The binder covered a stretch of a Streptomyces SnoaL-like domain-containing protein where strands and helices present aromatic and aliphatic side chains, bordered by charged ones. All structures and outcomes here are computed predictions, untested by experiment.

Target sequence: MSDPCVSRSESSYRDVQEAAFRRVCDAMGSHDLDALVSVYTEDVHFVDKTLRWDLHGRDELRDHFGLWFAATSRLGMSALDRVHAAGRAAFLWRTFGTVLSGQRFDVPGTSLFTFTAAGQISHETVQWNLADLPDQAARDMGLRPAAASELFVAPVANGRGTEAARLVERHRARRKGIPEHHQG

Starting binder, of 65 residues: MSEKSKEVIEKQKELVKKQKEKHPDISKDELLAFSIGITHLLSHMYGASEDETLDLLSEVIKSNQ

The binder's second helix lay along target residues W53, W68, L130 and F152, and its third faced V168, R172 and R175. Each mutant was compared with the incumbent, the best design so far. Edited positions below belong to the binder, and the partners they touch belong to the target.

The first mutant was K22I/D29E/F34Q/M45F. K22 had paired with E60, D29 had hydrogen-bonded to G161 and T162, F34 had rested on W53, and M45 on L67, W68 and A71. When it was modeled, the complex was greatly destabilized. The binder shifted: E29 kept its hydrogen bonds, but I22 and Q34 found no steady partner, and F45 retained only A71. Losing both a salt bridge and an aromatic contact probably hurt.

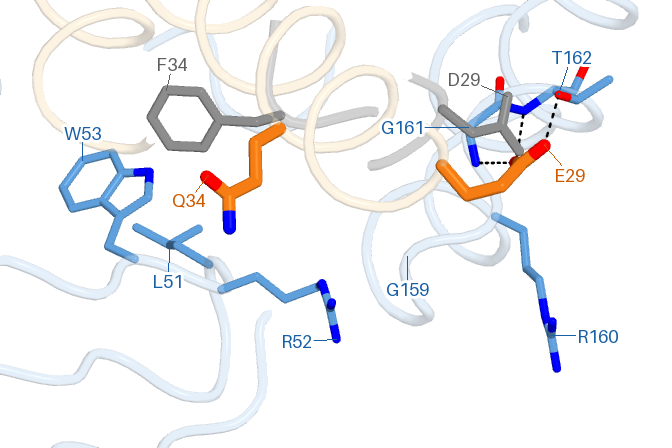
D29E and F34Q near target W53, G161 and T162, with old side chains gray, new ones orange and target residues blue. Only one of the repeated predictions is pictured each time, with dashes for its possible hydrogen bonds; the text follows the consensus of the predictions, so the two can differ.

S49A changed a loop residue with no steady target contact. The predicted outcome was a gain of affinity, and this became the incumbent. A49 had no steady partner either, so the contacts do not explain the gain.

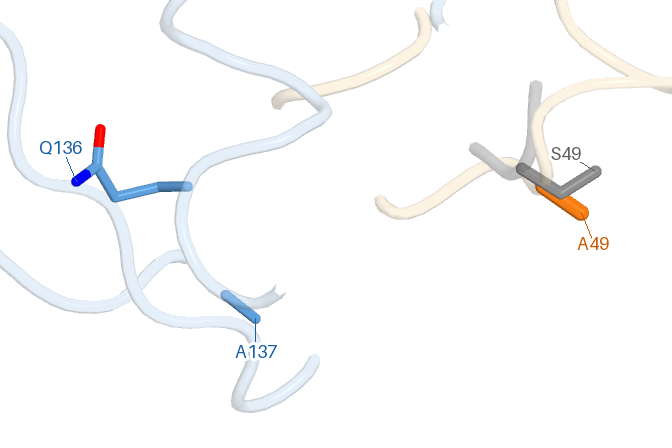
S49A near target Q136 and A137.

H40F replaced a histidine lying against L130, S149 and F152. It was predicted to compromise affinity severely. F40 kept S149 and F152 but left L130, and distant salt bridges to the target's R52, E60 and D63 disappeared. In this setting, the larger ring may have disturbed the binder's seating.

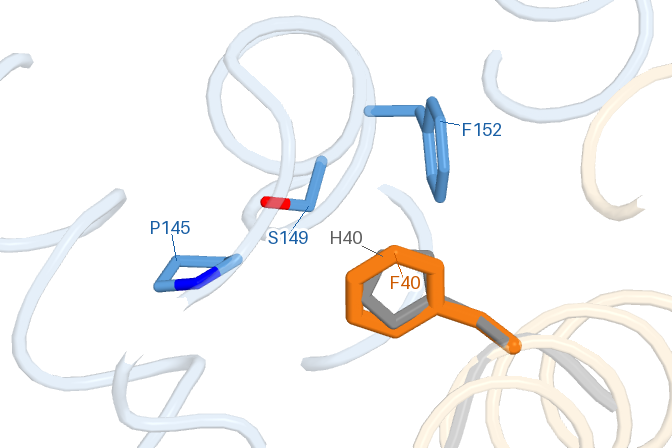
H40F near target S149 and F152, with the old binder laid onto the new pose.

In K18N/I36V/L41K/E50F, K18 had paired with D63, I36 had nestled among F152, V156, A164 and A165, L41 had touched W68, and E50 had met R175 and the A148 backbone. Modeled engagement fell far below the incumbent's. No reliable placement emerged, so new contacts could not be read, though lysine beside a tryptophan in a nonpolar patch was one suspect.

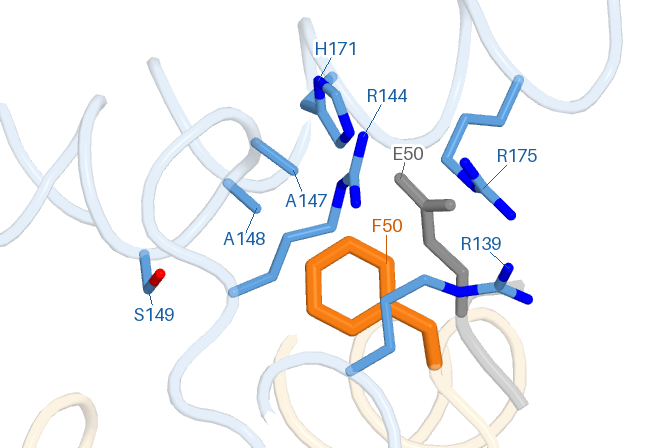
E50F near target A148 and R175.

G37N/H40S/M45S/E50I altered a glycine that grazed L51, L130 and V156, along with H40 by F152, M45 by W68 and E50 by R175. In the model, the complex was strongly destabilized. The binder moved, with N37 against V156 and I50 against A146 and R175, while both serines made little or no contact. They were probably too small and polar to replace the lost packing.

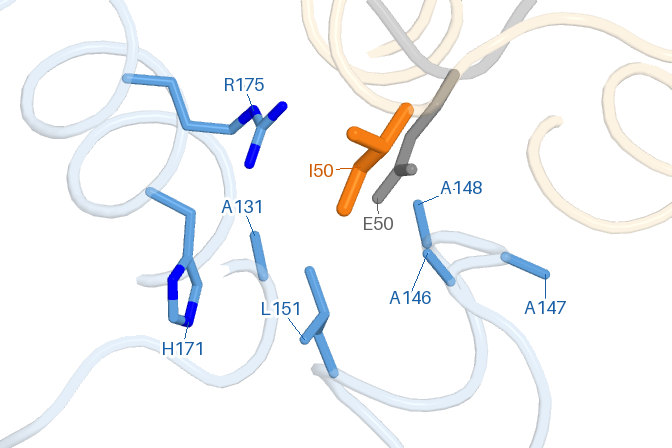
E50I near target A146 and R175.

M45W enlarged the residue lying on L67, W68 and A71. The prediction was a large loss of affinity. W45 kept W68 and A71 and reached L133, but left L67, and the binder's L41 lost W68. The bulky indole may have crowded its neighbor.

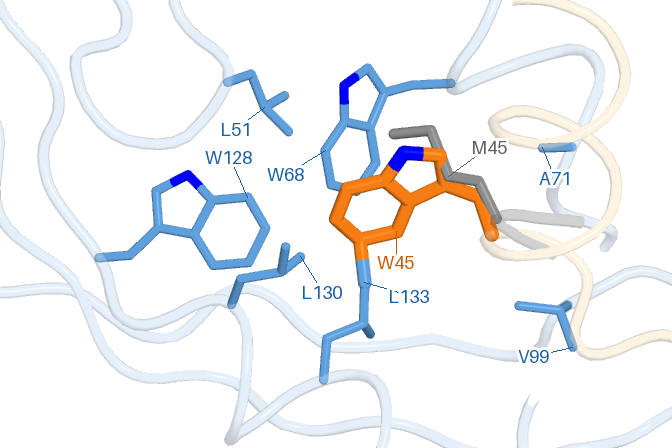
M45W near target W68, A71 and L133, with the old binder laid onto the new pose.

K22R/F34Y/H44K/M45F changed the residues touching E60, W53, P134 and the L67/W68/A71 patch, respectively. It was predicted to weaken binding sharply. In a shifted pose, K44 formed a salt bridge with E150, but R22 and Y34 had no steady partners and F45 held only L67. The new ion pair apparently could not repay those losses.

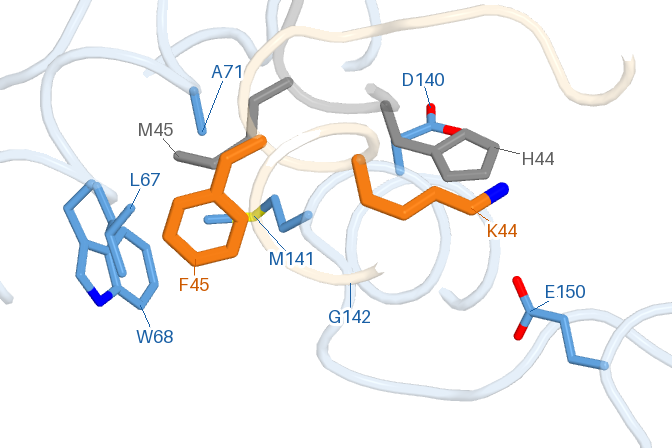
M45F and H44K near target L67, G142 and E150.

In K22L/L32I/L54M/L57N, the old residues had met E60 (K22), G161 (L32), H171 and R172 (L54), and F152 and V168 (L57). Computed engagement was greatly reduced, and the binder's position was uncertain. Removing a salt bridge or making position 57 polar could each have contributed.

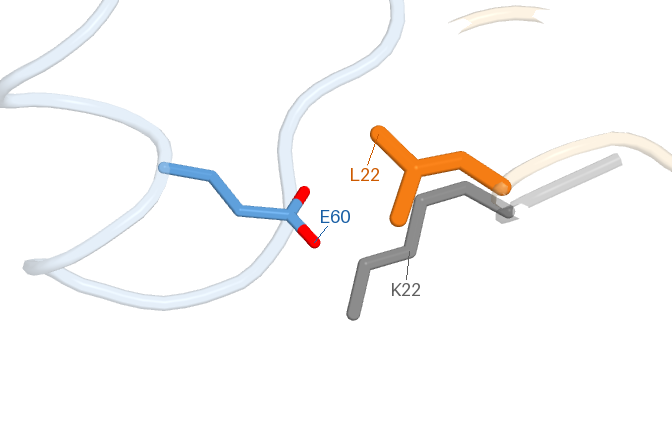
K22L near target E60, with the mutant laid onto the earlier design's pose.

K18A/F34Y/S58I/K62N replaced K18, paired with D63; F34, on W53; S58, hydrogen-bonded to E169; and K62, near the like-charged R172. Modeling gave a much less stable complex, with no trustworthy pose. Any relief of repulsion was perhaps outweighed by lost polar bonds.

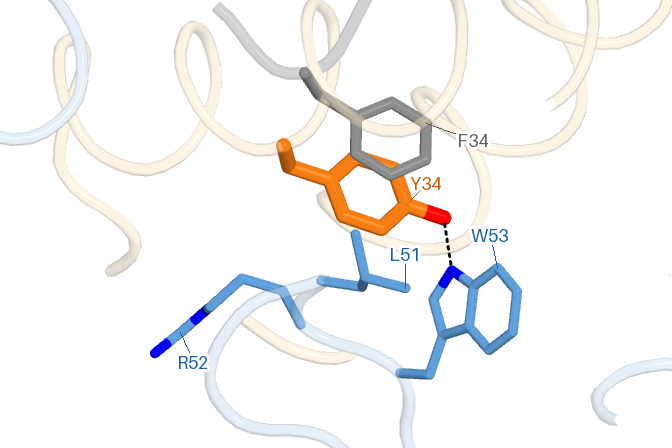
F34Y near target L51, R52 and W53.

F34W/G47L changed the ring on W53 and a loop glycine that brushed S101. A steep drop in affinity was predicted. W34 kept W53, added R52 and hydrogen-bonded to the L51 backbone, while L47 found no steady partner. The binder's H40 lost L130 and S149, and its H44 traded P134 for D140. Either edit might have unsettled that end of the helix.

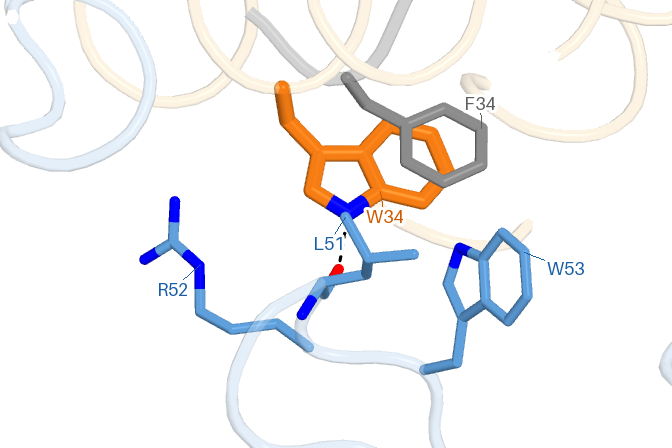
F34W near target L51, R52 and W53.

In H40F/H44F/M45F/L57M, H40 had touched L130, S149 and F152; H44, P134; M45, L67, W68 and A71; and L57, F152 and V168. The combination was predicted to boost affinity and became the incumbent. F40 added L133, F44 moved onto V99, Q103, F105 and L133, and F45 and M57 kept their predecessors' partners. The rings plausibly filled a nonpolar region together. H40F alone had fared badly, so its effect evidently depended on context, and no single edit can take the credit.

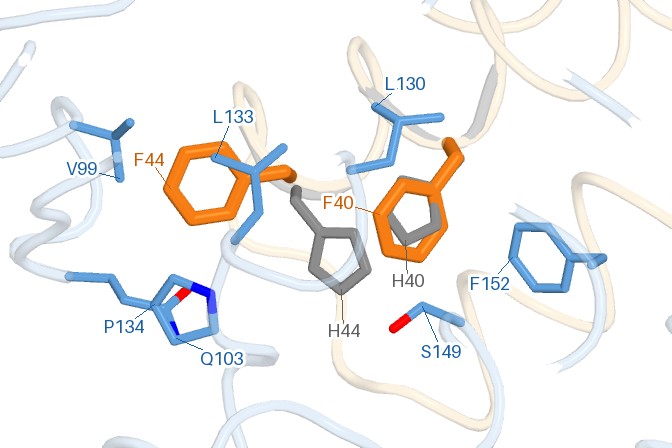
H40F and H44F near target V99, L130, L133 and F152.

L41K replaced the leucine against W68. Predicted engagement was far poorer than the incumbent's. K41 made no steady contact, the binder shifted, and its first helix lost L67, W53 and D63. This nonpolar site probably could not accommodate a charge, which also fits the earlier mutant containing L41K.

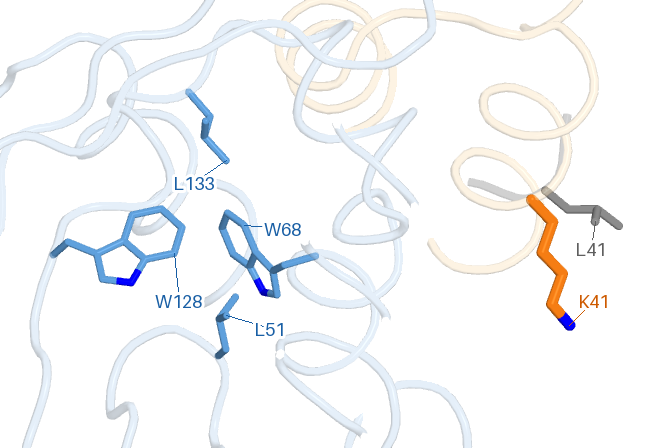
L41K near target L51, W68 and W128.

A49N/L54Y changed the loop alanine, which had no steady partner, and the leucine on H171 and R172. When it was modeled, the complex was stabilized, making this the incumbent. N49 remained without a steady contact, whereas Y54 added F152 and V168 and hydrogen-bonded to the S149 backbone. Some first-helix contacts lapsed. Tyrosine's ring and hydroxyl offer the likelier explanation, although the edits were never separated.

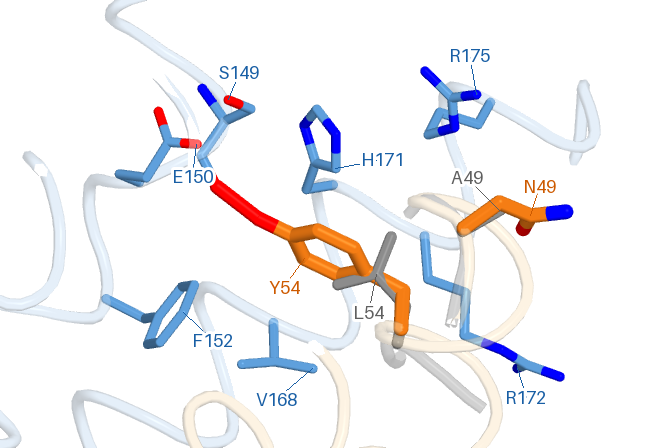
L54Y and A49N, with target S149, F152, H171 and R172.

S58A removed a hydroxyl that hydrogen-bonded to E169 and R172. The predicted result was a loss of affinity. A58 still touched R172, but those bonds vanished, as did the one from the binder's Y54 to S149. The serine probably helped position the third helix.

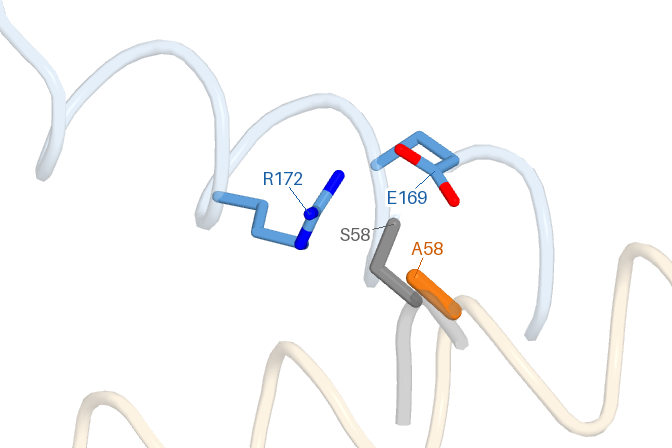
S58A near target E169 and R172.

In L41F/F44I, L41 had lain against W53, W68 and L130, and F44 against V99, F105 and L133. The pair was predicted to compromise affinity heavily. F41 gained L51 and W128 but left L130, while I44 touched only L133 and P134. Isoleucine seemed too short to reach V99 and F105 fully, though F41 may also have fitted poorly.

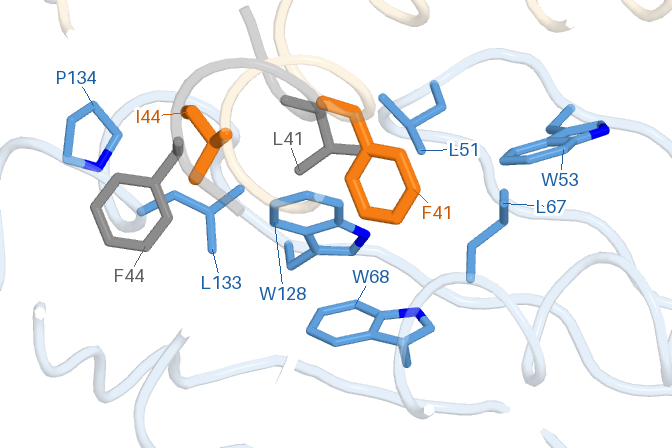
L41F and F44I near target W53, W68, L133 and P134.

L15F/L42V/F44I/E50V changed two leucines that skimmed L67, the ring on V99, F105 and L133, and the glutamate paired with R175. Modeled engagement dropped far below the incumbent's. F15 gained W53 and D63, and V42 settled on L67, but I44 merely grazed V99, and V50 touched R175 without a salt bridge. These losses probably outweighed the added packing.

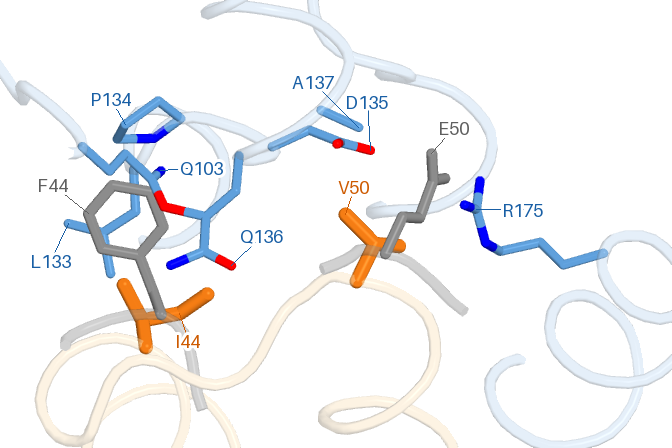
F44I and E50V near target L133, P134 and R175.

The best design overall was therefore the A49N/L54Y mutant, which differed from the start by H40F/H44F/M45F/S49N/L54Y/L57M. It was predicted to bind far better than the start, with a confidently modeled interface.

Final sequence: MSEKSKEVIEKQKELVKKQKEKHPDISKDELLAFSIGITFLLSFFYGANEDETYDLMSEVIKSNQ

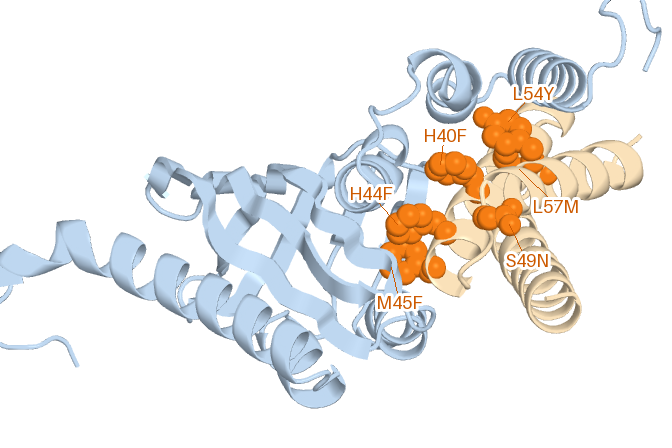
The whole final complex, with the target pale blue, the binder pale orange and side chains that differ from the start as orange spheres.

For this target, the predictions favored a closely fitted nonpolar face on the binder's second helix: F34 and I38 on the target's L51 and W53, I36 by F152 and V156, L41 on W53, W68 and L130, and phenylalanines at 40, 44 and 45, introduced together, covering W68, V99, F105, L130, L133 and F152. On the third helix, they favored tyrosine at 54 and nonpolar residues at 57 and 61 near the target's V168, with serine at 58 bonding to E169 and R172. Around this core, the best model kept binder K22 on target E60, D29 on G161 and T162, E30 on R52, and acidic residues at 50, 51 and 55 facing R172, R175 and K176.

The predictions disfavored lysine at binder position 41, tryptophan at 45, alanine at 58, and phenylalanine at 40 on its own. Every mutant that replaced K22, F34 or E50, or shortened F44, also fared poorly in the models, though always alongside other edits.